User: The target, Activator of Hsp90 ATPase homologue 1/2-like C-terminal domain-containing protein, presents aromatic and aliphatic side chains beside charged ones. How does a nanobody cover the greasy surface without stranding polar groups?

Target: MNANNTSTADREIRVTRIFDAPRDLVFRMWTDPEHVIHWWGPKGFTNTFETMDVKPGGIWKFIMHGPDGTDYPNLIVFLEVVRPEKLVYKHGSDMKDHPGDFHVTVLFSEQNGKTILDMTMLFNTAQQRNETVEKYGAIEGLNQTMDRLVEYLAKQKG

Starting nanobody: QLQLVESGGGLVQAGGSLRLSCTASGSSDYMGWFRQGPGKEREFVAIISSDGGSIYYADSVKGRFTISRDNAKNTLYLQMNSLKSEDTAVYYCAAIKIVFIGYNSIHWGKGTRVTVSS

Expert: Comparing substitutions in the binder shows how. All structures and binding changes here are computed, with none confirmed by measurement. Each design is judged against the template, the best sequence so far. Numbering is sequential along each chain, with no antibody scheme.

User: Binder Phe100 rests against target Pro42 and Gly141 and makes a backbone hydrogen bond with Tyr136, while binder Ile106 grazes target Met95. Does F100L+I106T make the binder stickier?

Expert: No, it is predicted to be less sticky, so the template stays. No reliable pose emerges, and neither substitution can be blamed alone.

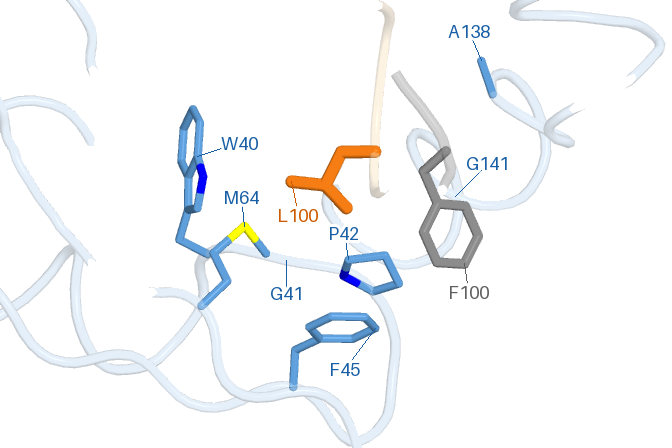
F100L near target Pro42, Phe45 and Gly141, with the old side chain gray, the new one orange and target residues blue. Throughout, dashed lines are the polar contacts of just the one model drawn; the text follows the consensus of the predictions, so the two can differ.

User: Binder Ile47 lies against target Pro99. Would I47S+F100M, which also replaces that phenylalanine, bind better or worse?

Expert: Worse than the template, by prediction. The pose is uncertain; lost hydrophobic contact at Pro99 is plausible but cannot be separated from the methionine's effect.

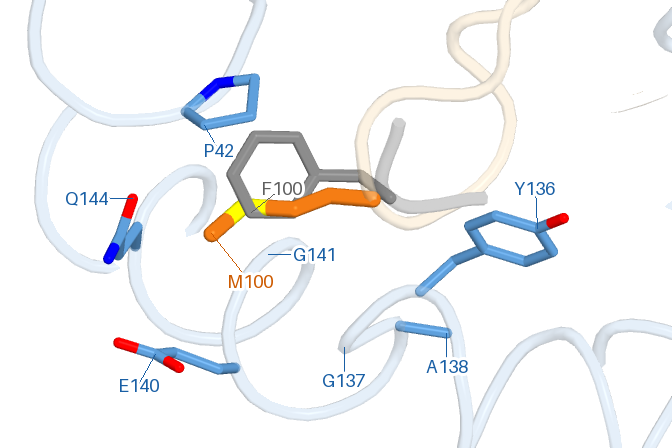
F100M near target Pro42, Tyr136 and Gly141.

User: Binder Asp29 touches target Tyr136. My colleague thinks D29I binds more poorly. Is that true?

Expert: Yes, the prediction agrees. There is no dependable structure, but the position may need a charged or polar group.

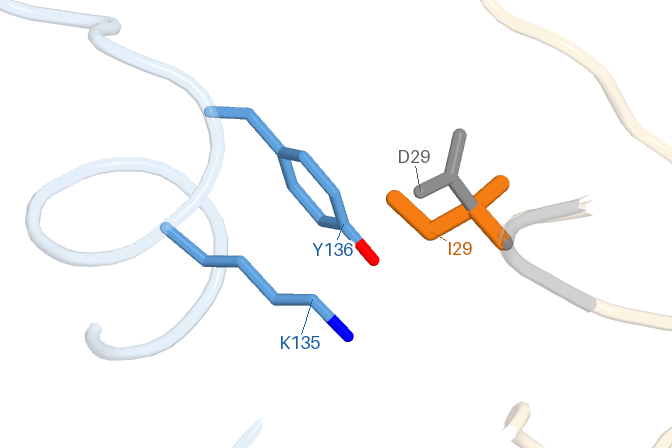
D29I overlaid on the template's pose, beside target Lys135 and Tyr136.

User: Binder Val99 contacts target Phe45 and Tyr72. How does predicted affinity change with V99L?

Expert: Predicted affinity holds steady, and valine stays. Leucine also reaches target Met64, and new hydrogen bonds form elsewhere, but binder Tyr103 loses target Met64 and Asn74, and binder Ile101 loses target Ala138. Gains and losses may cancel.

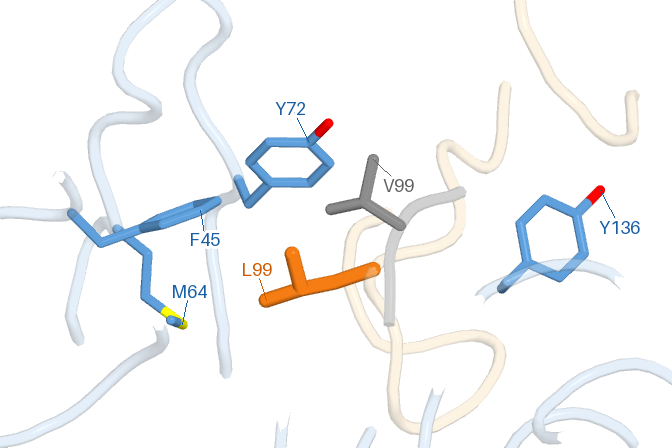
V99L among target Phe45, Met64 and Tyr72.

User: Binder Ser54 hydrogen-bonds to Gln127 and Glu131 on a target helix. Does S54F make it stickier?

Expert: No, it is modelled as less sticky, without a settled pose. Phenylalanine's side chain cannot make those bonds and probably crowds a polar patch.

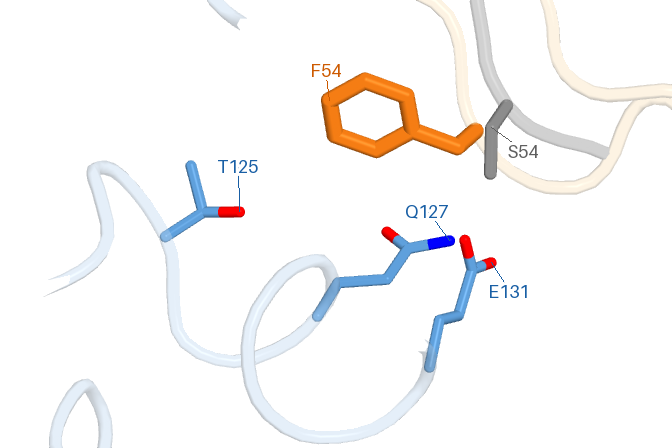
S54F beside target Gln127 and Glu131.

User: Binder Asn104 only brushes target Tyr72 and Pro73. Would N104S bind better or worse?

Expert: Better, by prediction, so N104S enters the template. Serine brushes the same residues plus target His98, which binder Phe34 no longer touches. These small shifts do not explain the gain.

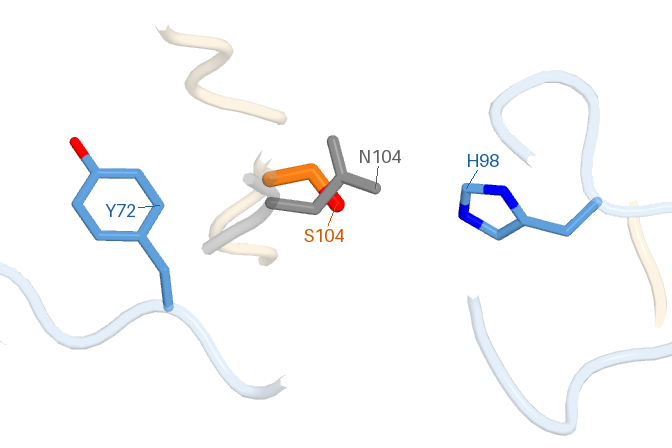
N104S near target Tyr72 and His98.

User: Binder Ile98 leans on target Tyr136. Is my colleague justified in expecting poorer binding from I98P?

Expert: Yes, predicted binding is far weaker, with no trustworthy pose. Proline restricts the backbone and removes an amide hydrogen, which may distort the binding loop.

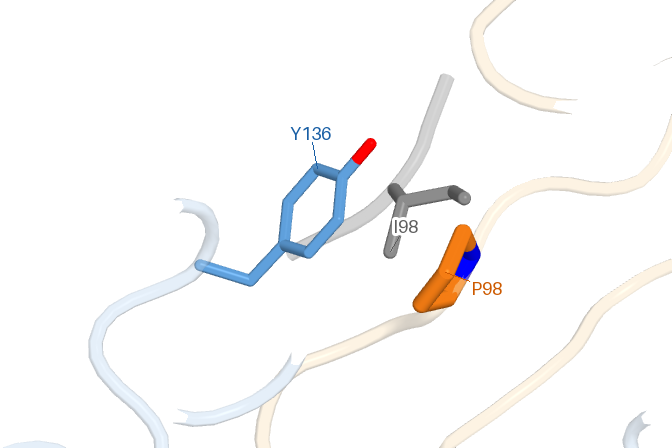
I98P beside target Tyr136.

User: Binder Phe100 now contacts target Pro42, Phe45 and Gly141, alongside its backbone bond to Tyr136. Describe the effect of F100G.

Expert: Predicted affinity rises, and the template becomes F100G+N104S. Glycine gives up the side-chain packing but keeps the backbone bond. That bond may be what matters here, with glycine letting the loop settle under less strain.

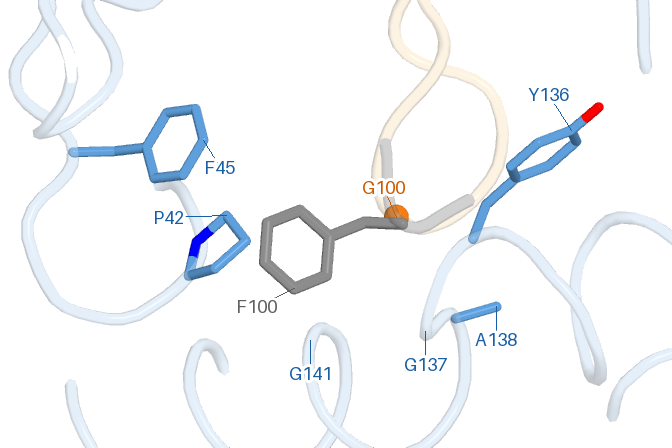
F100G near target Pro42, Phe45 and Tyr136.

User: Binder Val99 touches target Tyr72, and binder Ile101 sits among target Phe102, Met121, Ala138 and Leu142. Does V99T+I101Y make it stickier?

Expert: No, it is predicted to be far less sticky, and its placement is unresolved. Tyrosine may be too large and polar for that hydrophobic pocket, though threonine could contribute.

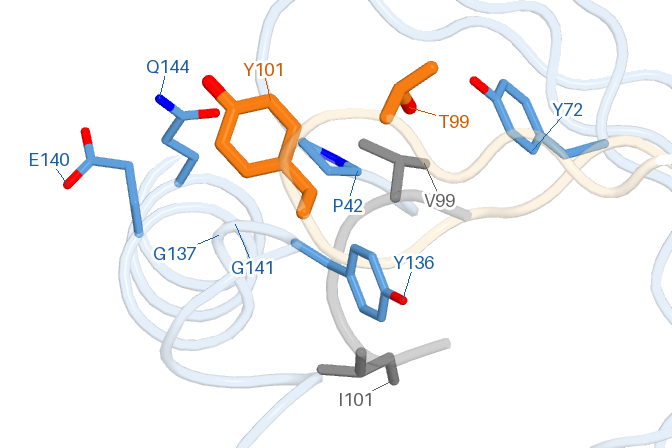
V99T+I101Y overlaid on the template's pose, near target Pro42, Tyr72 and Tyr136.

User: At those same positions, would V99A+I101T bind better or worse?

Expert: Far worse, as computed. Alanine contacts target Phe45 and Tyr72. Threonine touches target Gly141 and Leu142 but loses Phe102, Met121 and Ala138. Binder Gly100 also loses its backbone bond, and binder Lys97 its salt bridge to target Asp68, although contacts appear elsewhere. An underfilled pocket is a likely cause, but the substitutions are not separated.

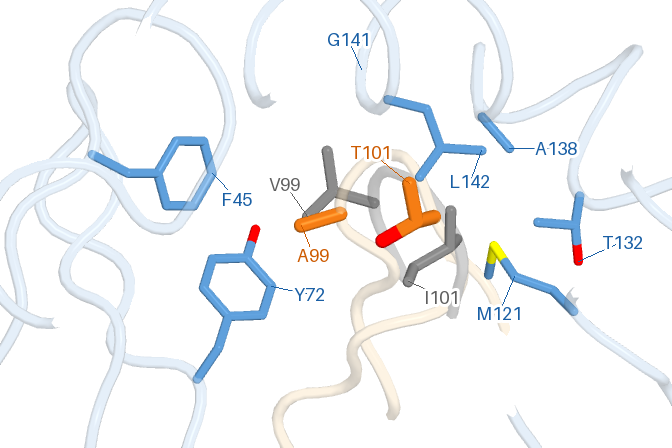
V99A+I101T among target Phe45, Tyr72, Met121 and Leu142.

User: I101P changes only the residue in that pocket. Does it bind more poorly, as my colleague suspects?

Expert: Yes, far more poorly in the prediction, with no clear pose. Proline probably both bends the loop and fills the pocket less well than isoleucine.

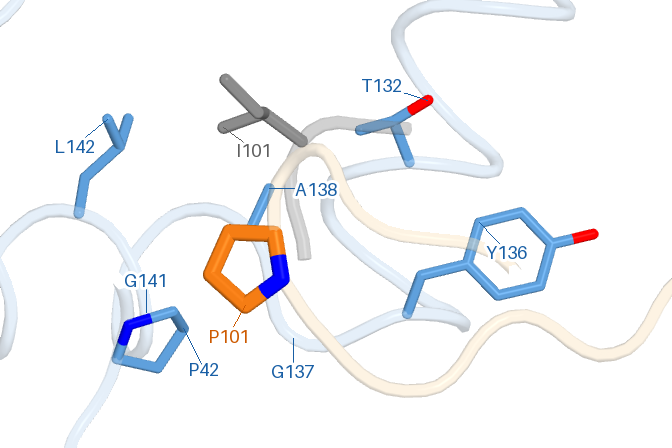
I101P overlaid on the template's pose, near target Ala138 and Leu142.

User: Binder Gly100 bonds to target Tyr136, while binder Ser105 bonds to the backbone of target Asp71 and touches Tyr72. What does G100E+S105R do to affinity?

Expert: Predicted affinity falls sharply, and the new contacts cannot be assigned. Glutamate may bring charge into nonpolar surroundings, or arginine may not fit.

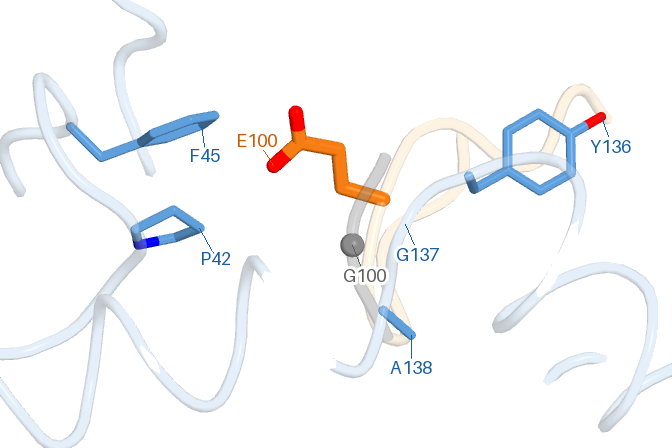
G100E near target Pro42, Phe45 and Tyr136.

User: Binder Gly102 lies just within reach of target His91, Phe102 and Thr132. Does G102D make it stickier?

Expert: No, it is expected to be far less sticky. No convincing pose results, but there is probably little room beside the pocket, and burying a carboxylate is costly.

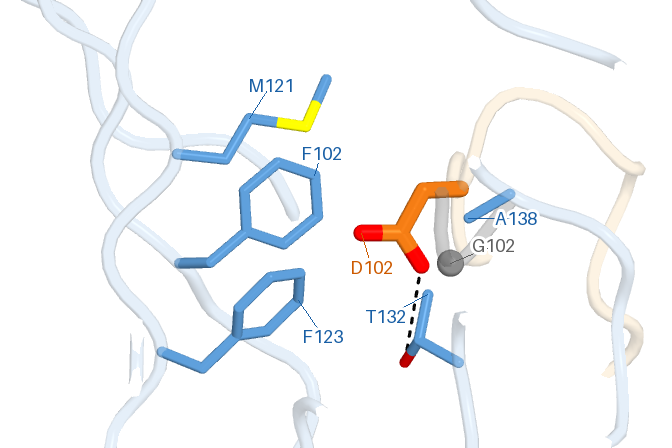
G102D among target Phe102, Met121 and Thr132.

User: Binder Ser104 skims target Tyr72 and Pro73, and binder Ser105 holds target Asp71 and Tyr72. Would S104R+S105H bind better or worse?

Expert: It is predicted to bind better, and both substitutions join the template. Arginine forms a salt bridge with target Asp101, hydrogen-bonds to His98, and lies against target His98 and Gly100. Histidine keeps the Asp71 backbone bond and Tyr72 contact while adding target Thr70. Charge pairing plausibly helps, though neither substitution earns the credit alone.

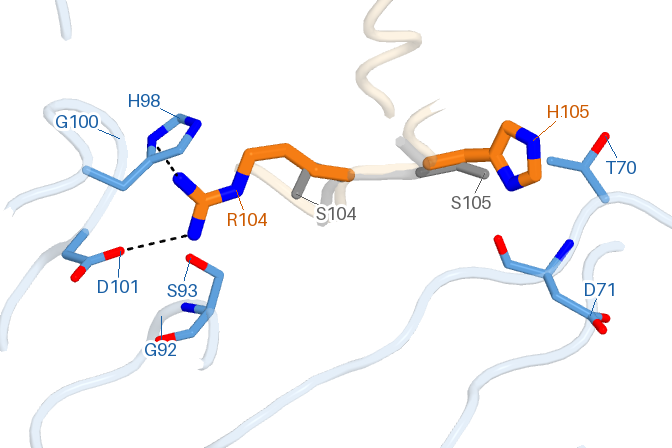
S104R+S105H near target Thr70, Asp71, His98 and Asp101.

User: Binder Asp29 still touches target Tyr136. My colleague expects D29L to bind more poorly. Your opinion?

Expert: Predicted binding is indeed far poorer, without a reliable pose. Both aliphatic replacements lose, suggesting that aspartate's polarity matters, perhaps through attraction to nearby target Lys135.

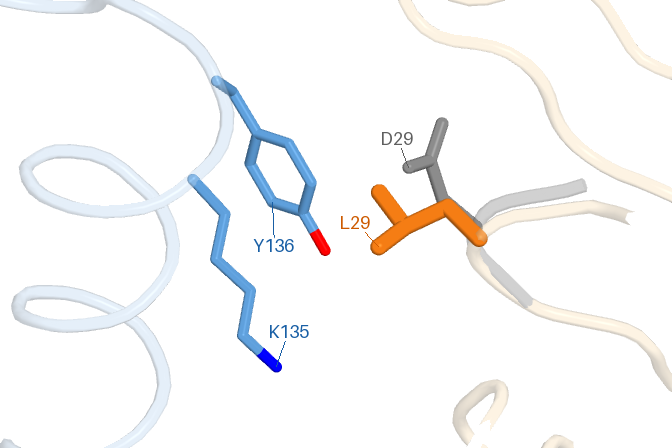
D29L overlaid on the template's pose, beside target Lys135 and Tyr136.

User: Binder Ile98 still rests on target Tyr136. Describe the change with I98Q.

Expert: Predicted affinity is about unchanged, so isoleucine stays. Glutamine keeps the Tyr136 contact. Taken with proline's result, this suggests that backbone shape matters more here than hydrophobicity.

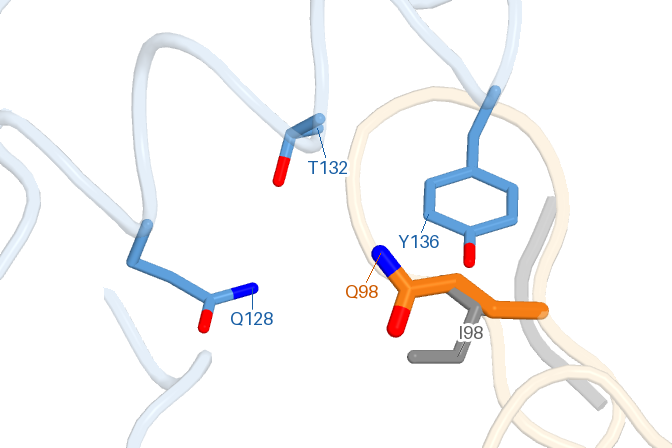
I98Q near target Thr132 and Tyr136.

User: Which design ranks best overall?

Expert: The one carrying F100G+N104R+S105H relative to the start. Its predicted binding is far better than the starting nanobody's, with moderate confidence in the modelled interface.

Final sequence: QLQLVESGGGLVQAGGSLRLSCTASGSSDYMGWFRQGPGKEREFVAIISSDGGSIYYADSVKGRFTISRDNAKNTLYLQMNSLKSEDTAVYYCAAIKIVGIGYRHIHWGKGTRVTVSS

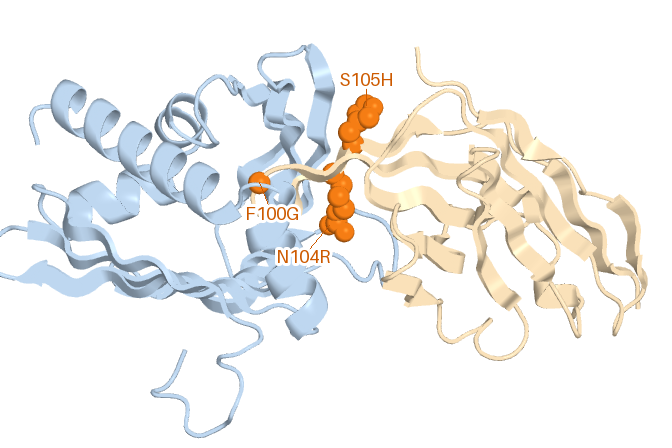
The whole final complex, with the target pale blue, the binder pale orange and side chains differing from the start as orange spheres.

User: What does this target want from a binder?

Expert: The predictions favor a loop that places binder Ile101 in the hydrophobic pocket of target Phe102, Met121, Ala138 and Leu142. Glycine suits both flanks, with binder Gly100 bonding to the backbone of target Tyr136. Binder Arg104 and His105 are favored together, reaching target Asp101 and the backbone of Asp71.

Outside that loop, the predictions favor keeping binder Asp29 and the small hydrogen-bonding Ser54. Binder position 99 accepts valine or leucine, and position 98 isoleucine or glutamine.

They argue against proline at binder positions 98 and 101, aspartate at 102, aliphatic side chains at 29 and phenylalanine at 54. Tyrosine or threonine at 101 and leucine, methionine or glutamate at 100 also look unfavorable, though each appears only alongside another substitution.